# A nanobody against a Hymenobacter STAS/SEC14 domain

The target is a STAS/SEC14 domain-containing protein from Hymenobacter.

Target sequence: MPFSALRIYFDNPAGRVLEHPDGYVVILYHPGARVLFELQAFLQHTGQLLHRRGWHKLLSDHRAMTPFSAEERAWILDYWLTRQTEGGTAIVGAGVYPPAHLAQLPAAHLDQPAHLPGITYRFFATPEAAAAWLAQYA

Starting nanobody, numbered sequentially along the chain: QVQLVEYGGGSVQAGGYLRLSCVASGSTLFIAAMGWYRQAPGKERELVASINNDGSTDYADSVKGRFTISRDNAKNTVYLQMNSLKPEDTAVYYCAAWFVFVGLYAYWGQGTQVTVSS

All structures and binding effects described here are computed predictions, not measurements.

## The CDR loops and the target's 107–123 stretch

The first trial makes D58E+G103R in the binder. D58, in CDR2, hydrogen-bonds to the backbone of target A107, while G103, in CDR3, only grazes target F68, Y97 and F123. Predicted affinity falls sharply, and both edits are dropped. E58 reaches the backbones of target A107 and A108, and R103 lies against F123, but binder F30 loses target L77 and L116. A long, charged arginine may fit poorly among aromatic rings, though its effect is not isolated.

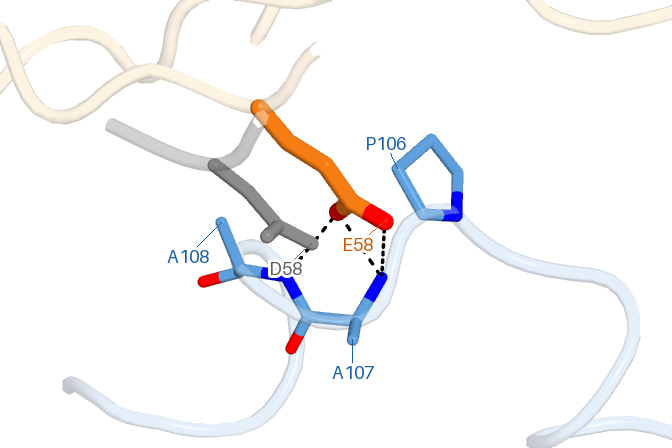
D58E beside target P106, A107 and A108, with the old side chain gray, the new one orange and target residues blue. Dashes in these pictures mark polar contacts in a single prediction; the description keeps to bonds found in a majority of the models.

Next comes A32I in CDR1, where the alanine scarcely reaches target A114 and L116. Predicted affinity rises, making this the best design so far. I32 rests against both residues and adds target F123. The branched side chain probably fills a hydrophobic space that a methyl group leaves open.

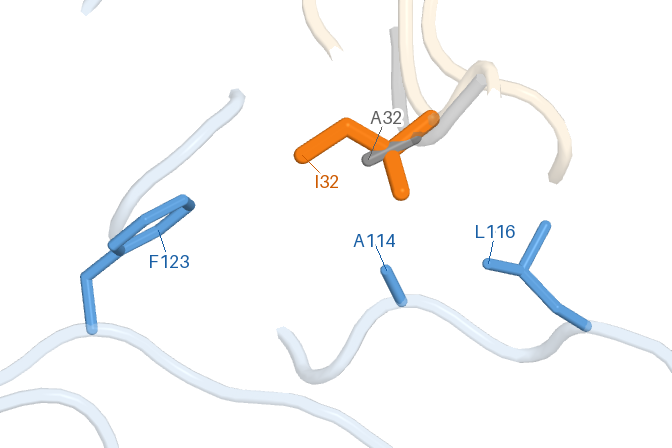
A32I with target A114, L116 and F123.

## Around target W80 and Y97

F101D replaces a CDR3 ring that sits against target W80 and I119. The result is a steep fall in predicted affinity. D101 cannot be placed with confidence, so its contacts are unknown. The likely cost is the loss of aromatic packing, together with a charge brought to a nonpolar surface.

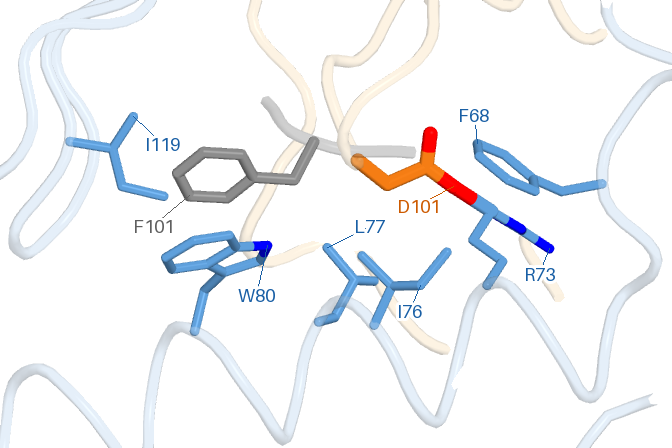
F101D with target residues including I76, L77, W80 and I119.

F30N+L104I alters two well-connected binder residues. F30 touches target L77, W80, L81, L116 and I119, and L104 touches target Y97, H101, L102, L105 and F123. Predicted affinity falls far below that of the best design so far. N30 retains only L77, whereas I104 keeps every partner but H101. Replacing the broad ring with a small polar amide is the likelier cause, although either edit may contribute.

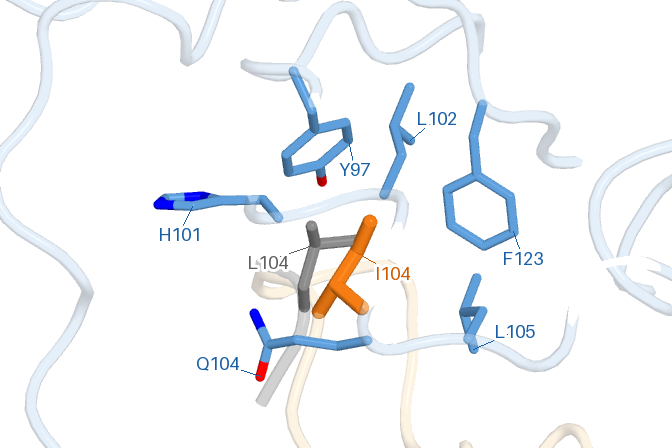
L104I with target Y97, H101, L102, L105 and F123.

In F30Y+G103T, the same CDR1 ring changes along with the glycine that skirts target F68 and Y97. Predicted affinity falls. Y30 holds W80, L116 and I119 but lets go of L77 and L81. T103 hydrogen-bonds to Y97 and meets target L105 and F123, while binder I32, A33 and L47 each lose a partner. Added bulk at 103 may shift the binder, so that local gains are paid for elsewhere.

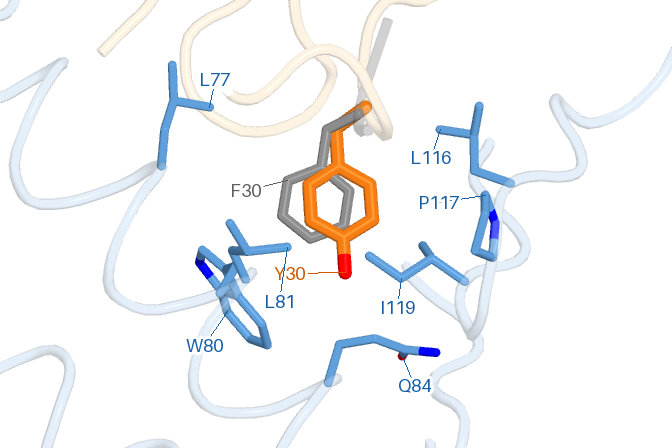
F30Y with target L77, W80, L81, L116 and I119.

## The edges of the interface

D58V removes the binder carboxylate that hydrogen-bonds to the backbone of target A107. Predicted affinity is essentially unchanged, and D58 stays. V58 leans on target P106, and binder S50 gains a hydrogen bond to target H109 as binder N52 and N53 lose theirs. This edge appears able to trade one set of modest contacts for another.

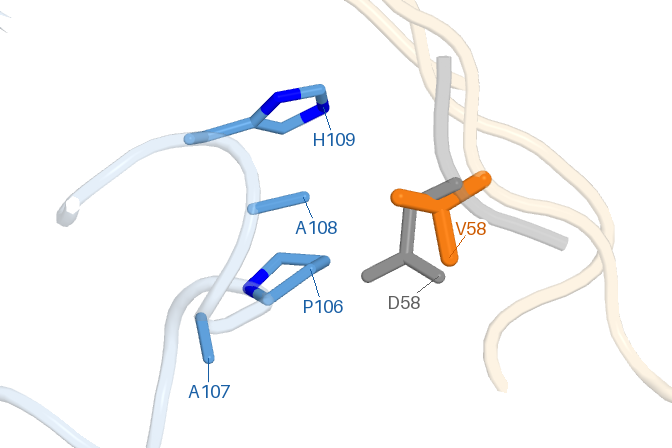
D58V with target P106, A107, A108 and H109.

F99W enlarges a CDR3 ring whose only close partner is target L77. With this edit, predicted affinity falls. W99 still touches just L77, so the larger indole may take up room without finding more surface. The contacts offer no firmer explanation.

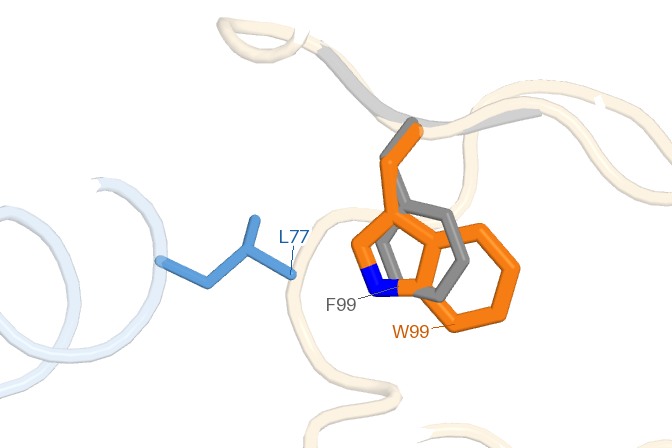
F99W beside target L77.

D54E+Y107W lengthens two peripheral binder residues: D54 lies at the margin of target Q112, and Y107 brushes target R73 and L77. Predicted affinity again falls. E54 reaches target H115 and W107 settles against R73 and L77, but binder N53 and D58 lose their hydrogen bonds to the target backbone. The larger side chains may disturb the surrounding fit, though neither is tested alone.

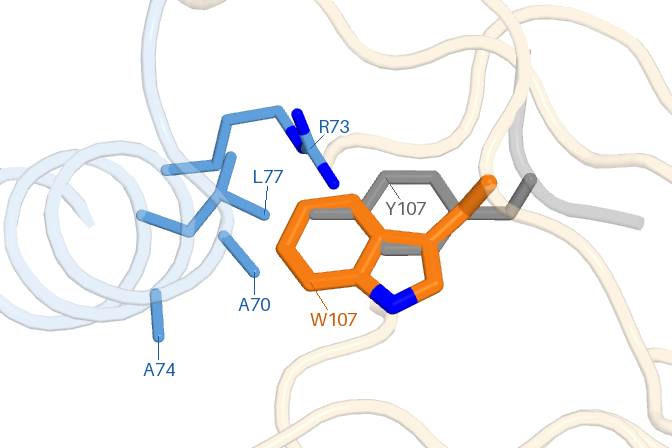
Y107W with target A70, R73, A74 and L77.

## CDR3 between target R73 and L105

L104F changes the binder leucine nestled among target Y97, H101, L102, L105 and F123. A fall in predicted affinity follows. F104 keeps all these partners except L102, and binder W98 parts from target H109. A flat ring is probably too large or the wrong shape for this space.

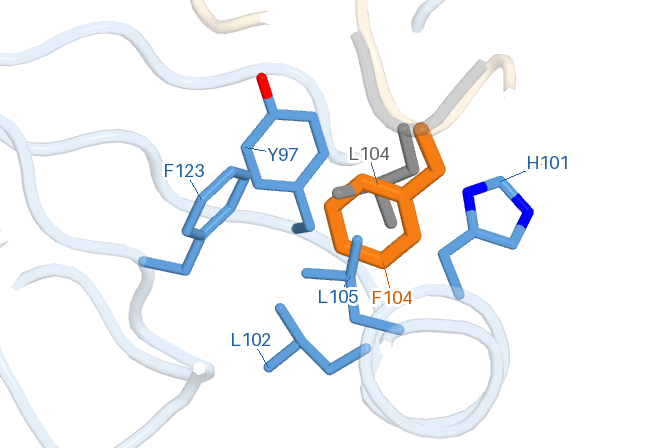
L104F with target Y97, H101, L102, L105 and F123.

L104P+Y105E changes that leucine and its neighbour Y105, which lies against target R73 and hydrogen-bonds to it. Predicted affinity rises, and both edits join A32I in the best design so far. P104 keeps the leucine's partners apart from F123, and E105 bonds to R73 through its backbone, with no salt bridge evident. Binder W98 gains a hydrogen bond to the backbone of target Q104, and binder I32 now engages target H109, although some CDR2 hydrogen bonds disappear. Proline may hold the loop in a suitable shape, and glutamate may benefit from the nearby positive charge, but their shares cannot be separated.

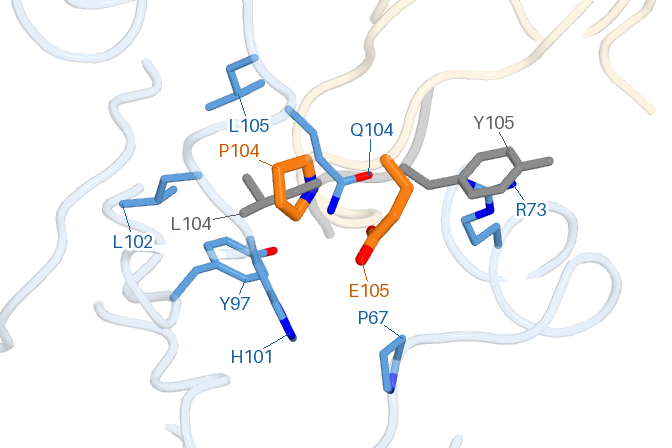
L104P+Y105E with target R73, Y97, H101, L102 and L105.

## CDR1 and CDR3 across the central surface

I32A reverses the earlier CDR1 edit. By now the isoleucine touches target H109, A114, L116 and F123, and its backbone hydrogen-bonds to H109. Predicted affinity holds about level, and I32 is retained. A32 makes little contact, but binder P104 picks up F123 and binder N53 regains its bond to the backbone of target H115. Such compensation may explain why isoleucine helps in the starting design yet is dispensable here.

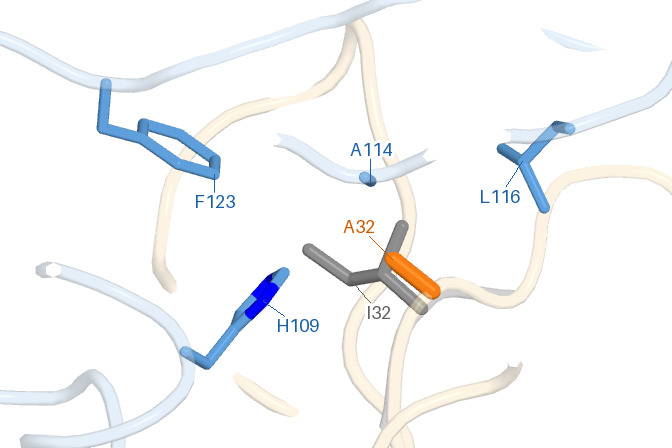
I32A with target H109, A114, L116 and F123.

F99S takes away the binder ring resting on target L77. There is no clear change in predicted affinity, and F99 stays. S99 is only loosely near L77 and target F123, while binder S27 takes up contact with L77 and binder Q1 with target A74. Alongside the tryptophan result, this suggests that position 99 tolerates shrinking better than enlargement.

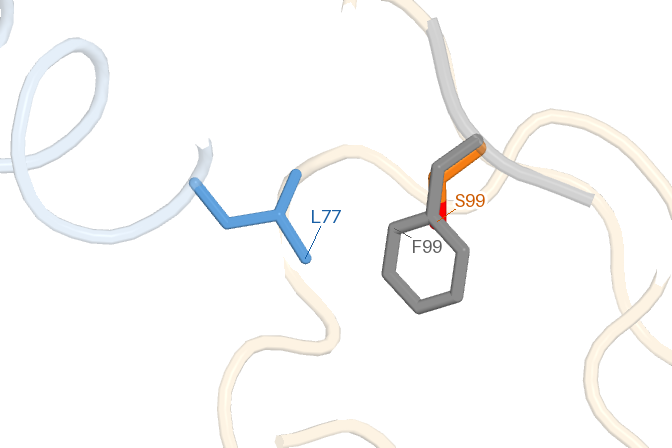
F99S beside target L77.

G103S+Y107V edits the glycine whose backbone now hydrogen-bonds to target Y97 and the tyrosine lying against target R73. Predicted affinity falls heavily. S103 loses the bond, V107 hardly reaches R73, and binder I32 and E105 lose their backbone hydrogen bonds too. The loop may need glycine's small size or backbone freedom. Every replacement tried at 103 accompanies a predicted loss, but always with a second edit.

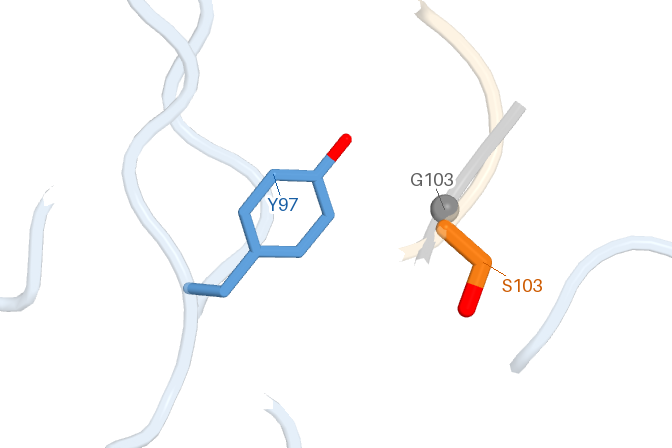
G103S beside target Y97.

F101R+Y107D puts charges in place of two binder rings: F101, against target W80, I119 and Y121, and Y107, against target R73. The fall in predicted affinity is large. R101 keeps W80 and Y121 but loses I119. D107 forms a salt bridge with R73, while binder E105 loses its backbone bond to that arginine. Taken with F101D, this suggests that the site around 101 disfavors either charge, and that one new ion pair cannot make up the cost.

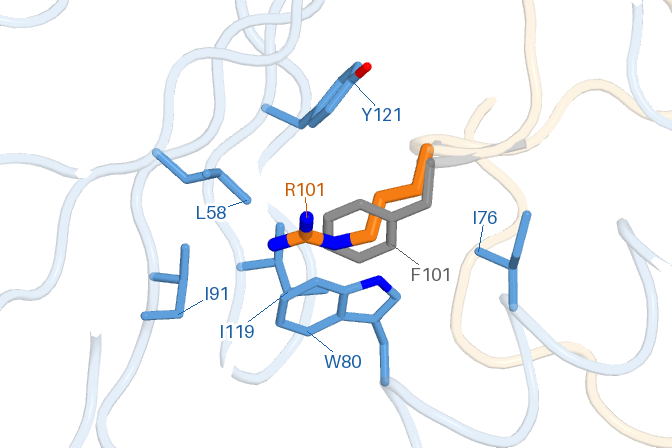
F101R with target I76, W80, I119 and Y121.

F30Y+I31N changes adjacent CDR1 residues. F30 spans target L77, W80, L81, L116 and I119, whereas I31 has only a glancing contact with L116. Predicted affinity stays about the same, and neither edit is kept. Y30 loses L77 but preserves the rest and hydrogen-bonds to the backbone of target P117, while N31 remains marginal. Tyrosine thus seems acceptable here, which hints that G103T drives the earlier loss, although the surrounding sequence differs.

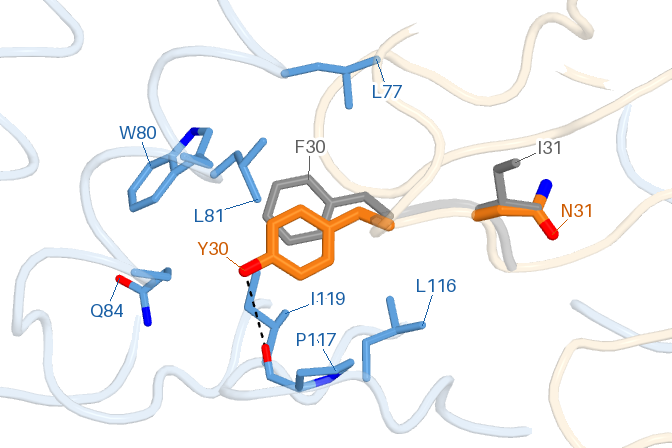
F30Y+I31N with target L77, W80, L81, L116, P117 and I119.

## Around target P106 and P117

W98M replaces the CDR3 tryptophan that covers target L105 and P106 and hydrogen-bonds to the backbone of target Q104. Predicted affinity falls. M98 still touches L105 and P106, but the hydrogen bond is gone and binder P104 loses target L102. The indole probably supplies both a rigid surface and a hydrogen-bond donor, and methionine offers neither.

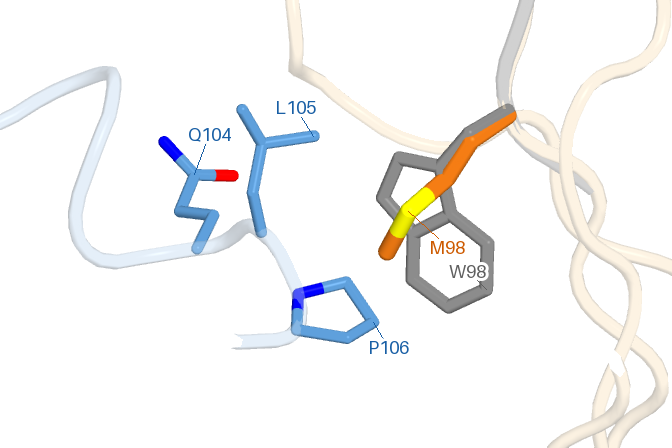
W98M with target Q104, L105 and P106.

L29F+A33I enlarges two CDR1 residues. L29 sits on target L81 and P117, and A33 falls just short of target P106 and H109. Predicted affinity rises, and both edits are kept. F29 has the same partners as the leucine, while I33 now presses against P106 and H109. Binder S50 and N53 gain hydrogen bonds to the target, as binder I32 and N52 lose theirs to H109. Fuller hydrophobic packing is a plausible reason, though neither edit can be credited alone.

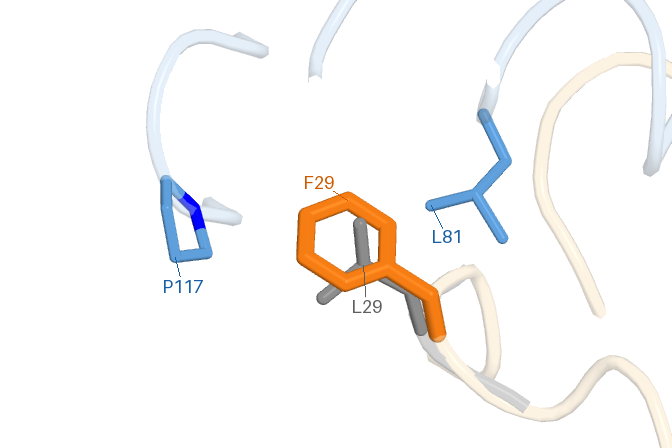
L29F with target L81 and P117.

## The complete interface

The best design overall carries L29F+A32I+A33I+L104P+Y105E. Its predicted affinity is far above that of the start, and its interface is modelled with confidence.

Final sequence: QVQLVEYGGGSVQAGGYLRLSCVASGSTFFIIIMGWYRQAPGKERELVASINNDGSTDYADSVKGRFTISRDNAKNTVYLQMNSLKPEDTAVYYCAAWFVFVGPEAYWGQGTQVTVSS

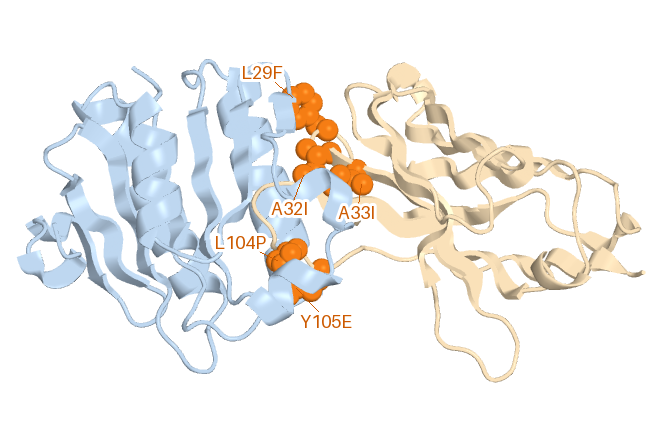
The final complex, with the target pale blue, the binder pale orange and side chains that differ from the start as orange spheres.

The predictions favor a largely hydrophobic interface carried by CDR1 and CDR3. Aromatic rings at binder positions 30 and 101 cover the target surface around W80 and I119, and tryptophan at 98 combines packing on target L105 and P106 with a hydrogen bond to the backbone of Q104. Isoleucine at 32 helps in one setting and is optional in another. Phenylalanine at 29 with isoleucine at 33 is favored as a pair, as is proline at 104 with glutamate at 105. Glycine at 103 and tyrosine at 107 are the safest choices, although the evidence comes only from paired edits. Binder positions 58 and 99 appear to contribute less.

The predictions argue against charge at 101, a small polar residue at 30, methionine at 98 and larger rings at 99 or 104. They favor side chains that fit the available nonpolar surface, and an added hydrogen bond or salt bridge does not reliably make up for a poorer fit.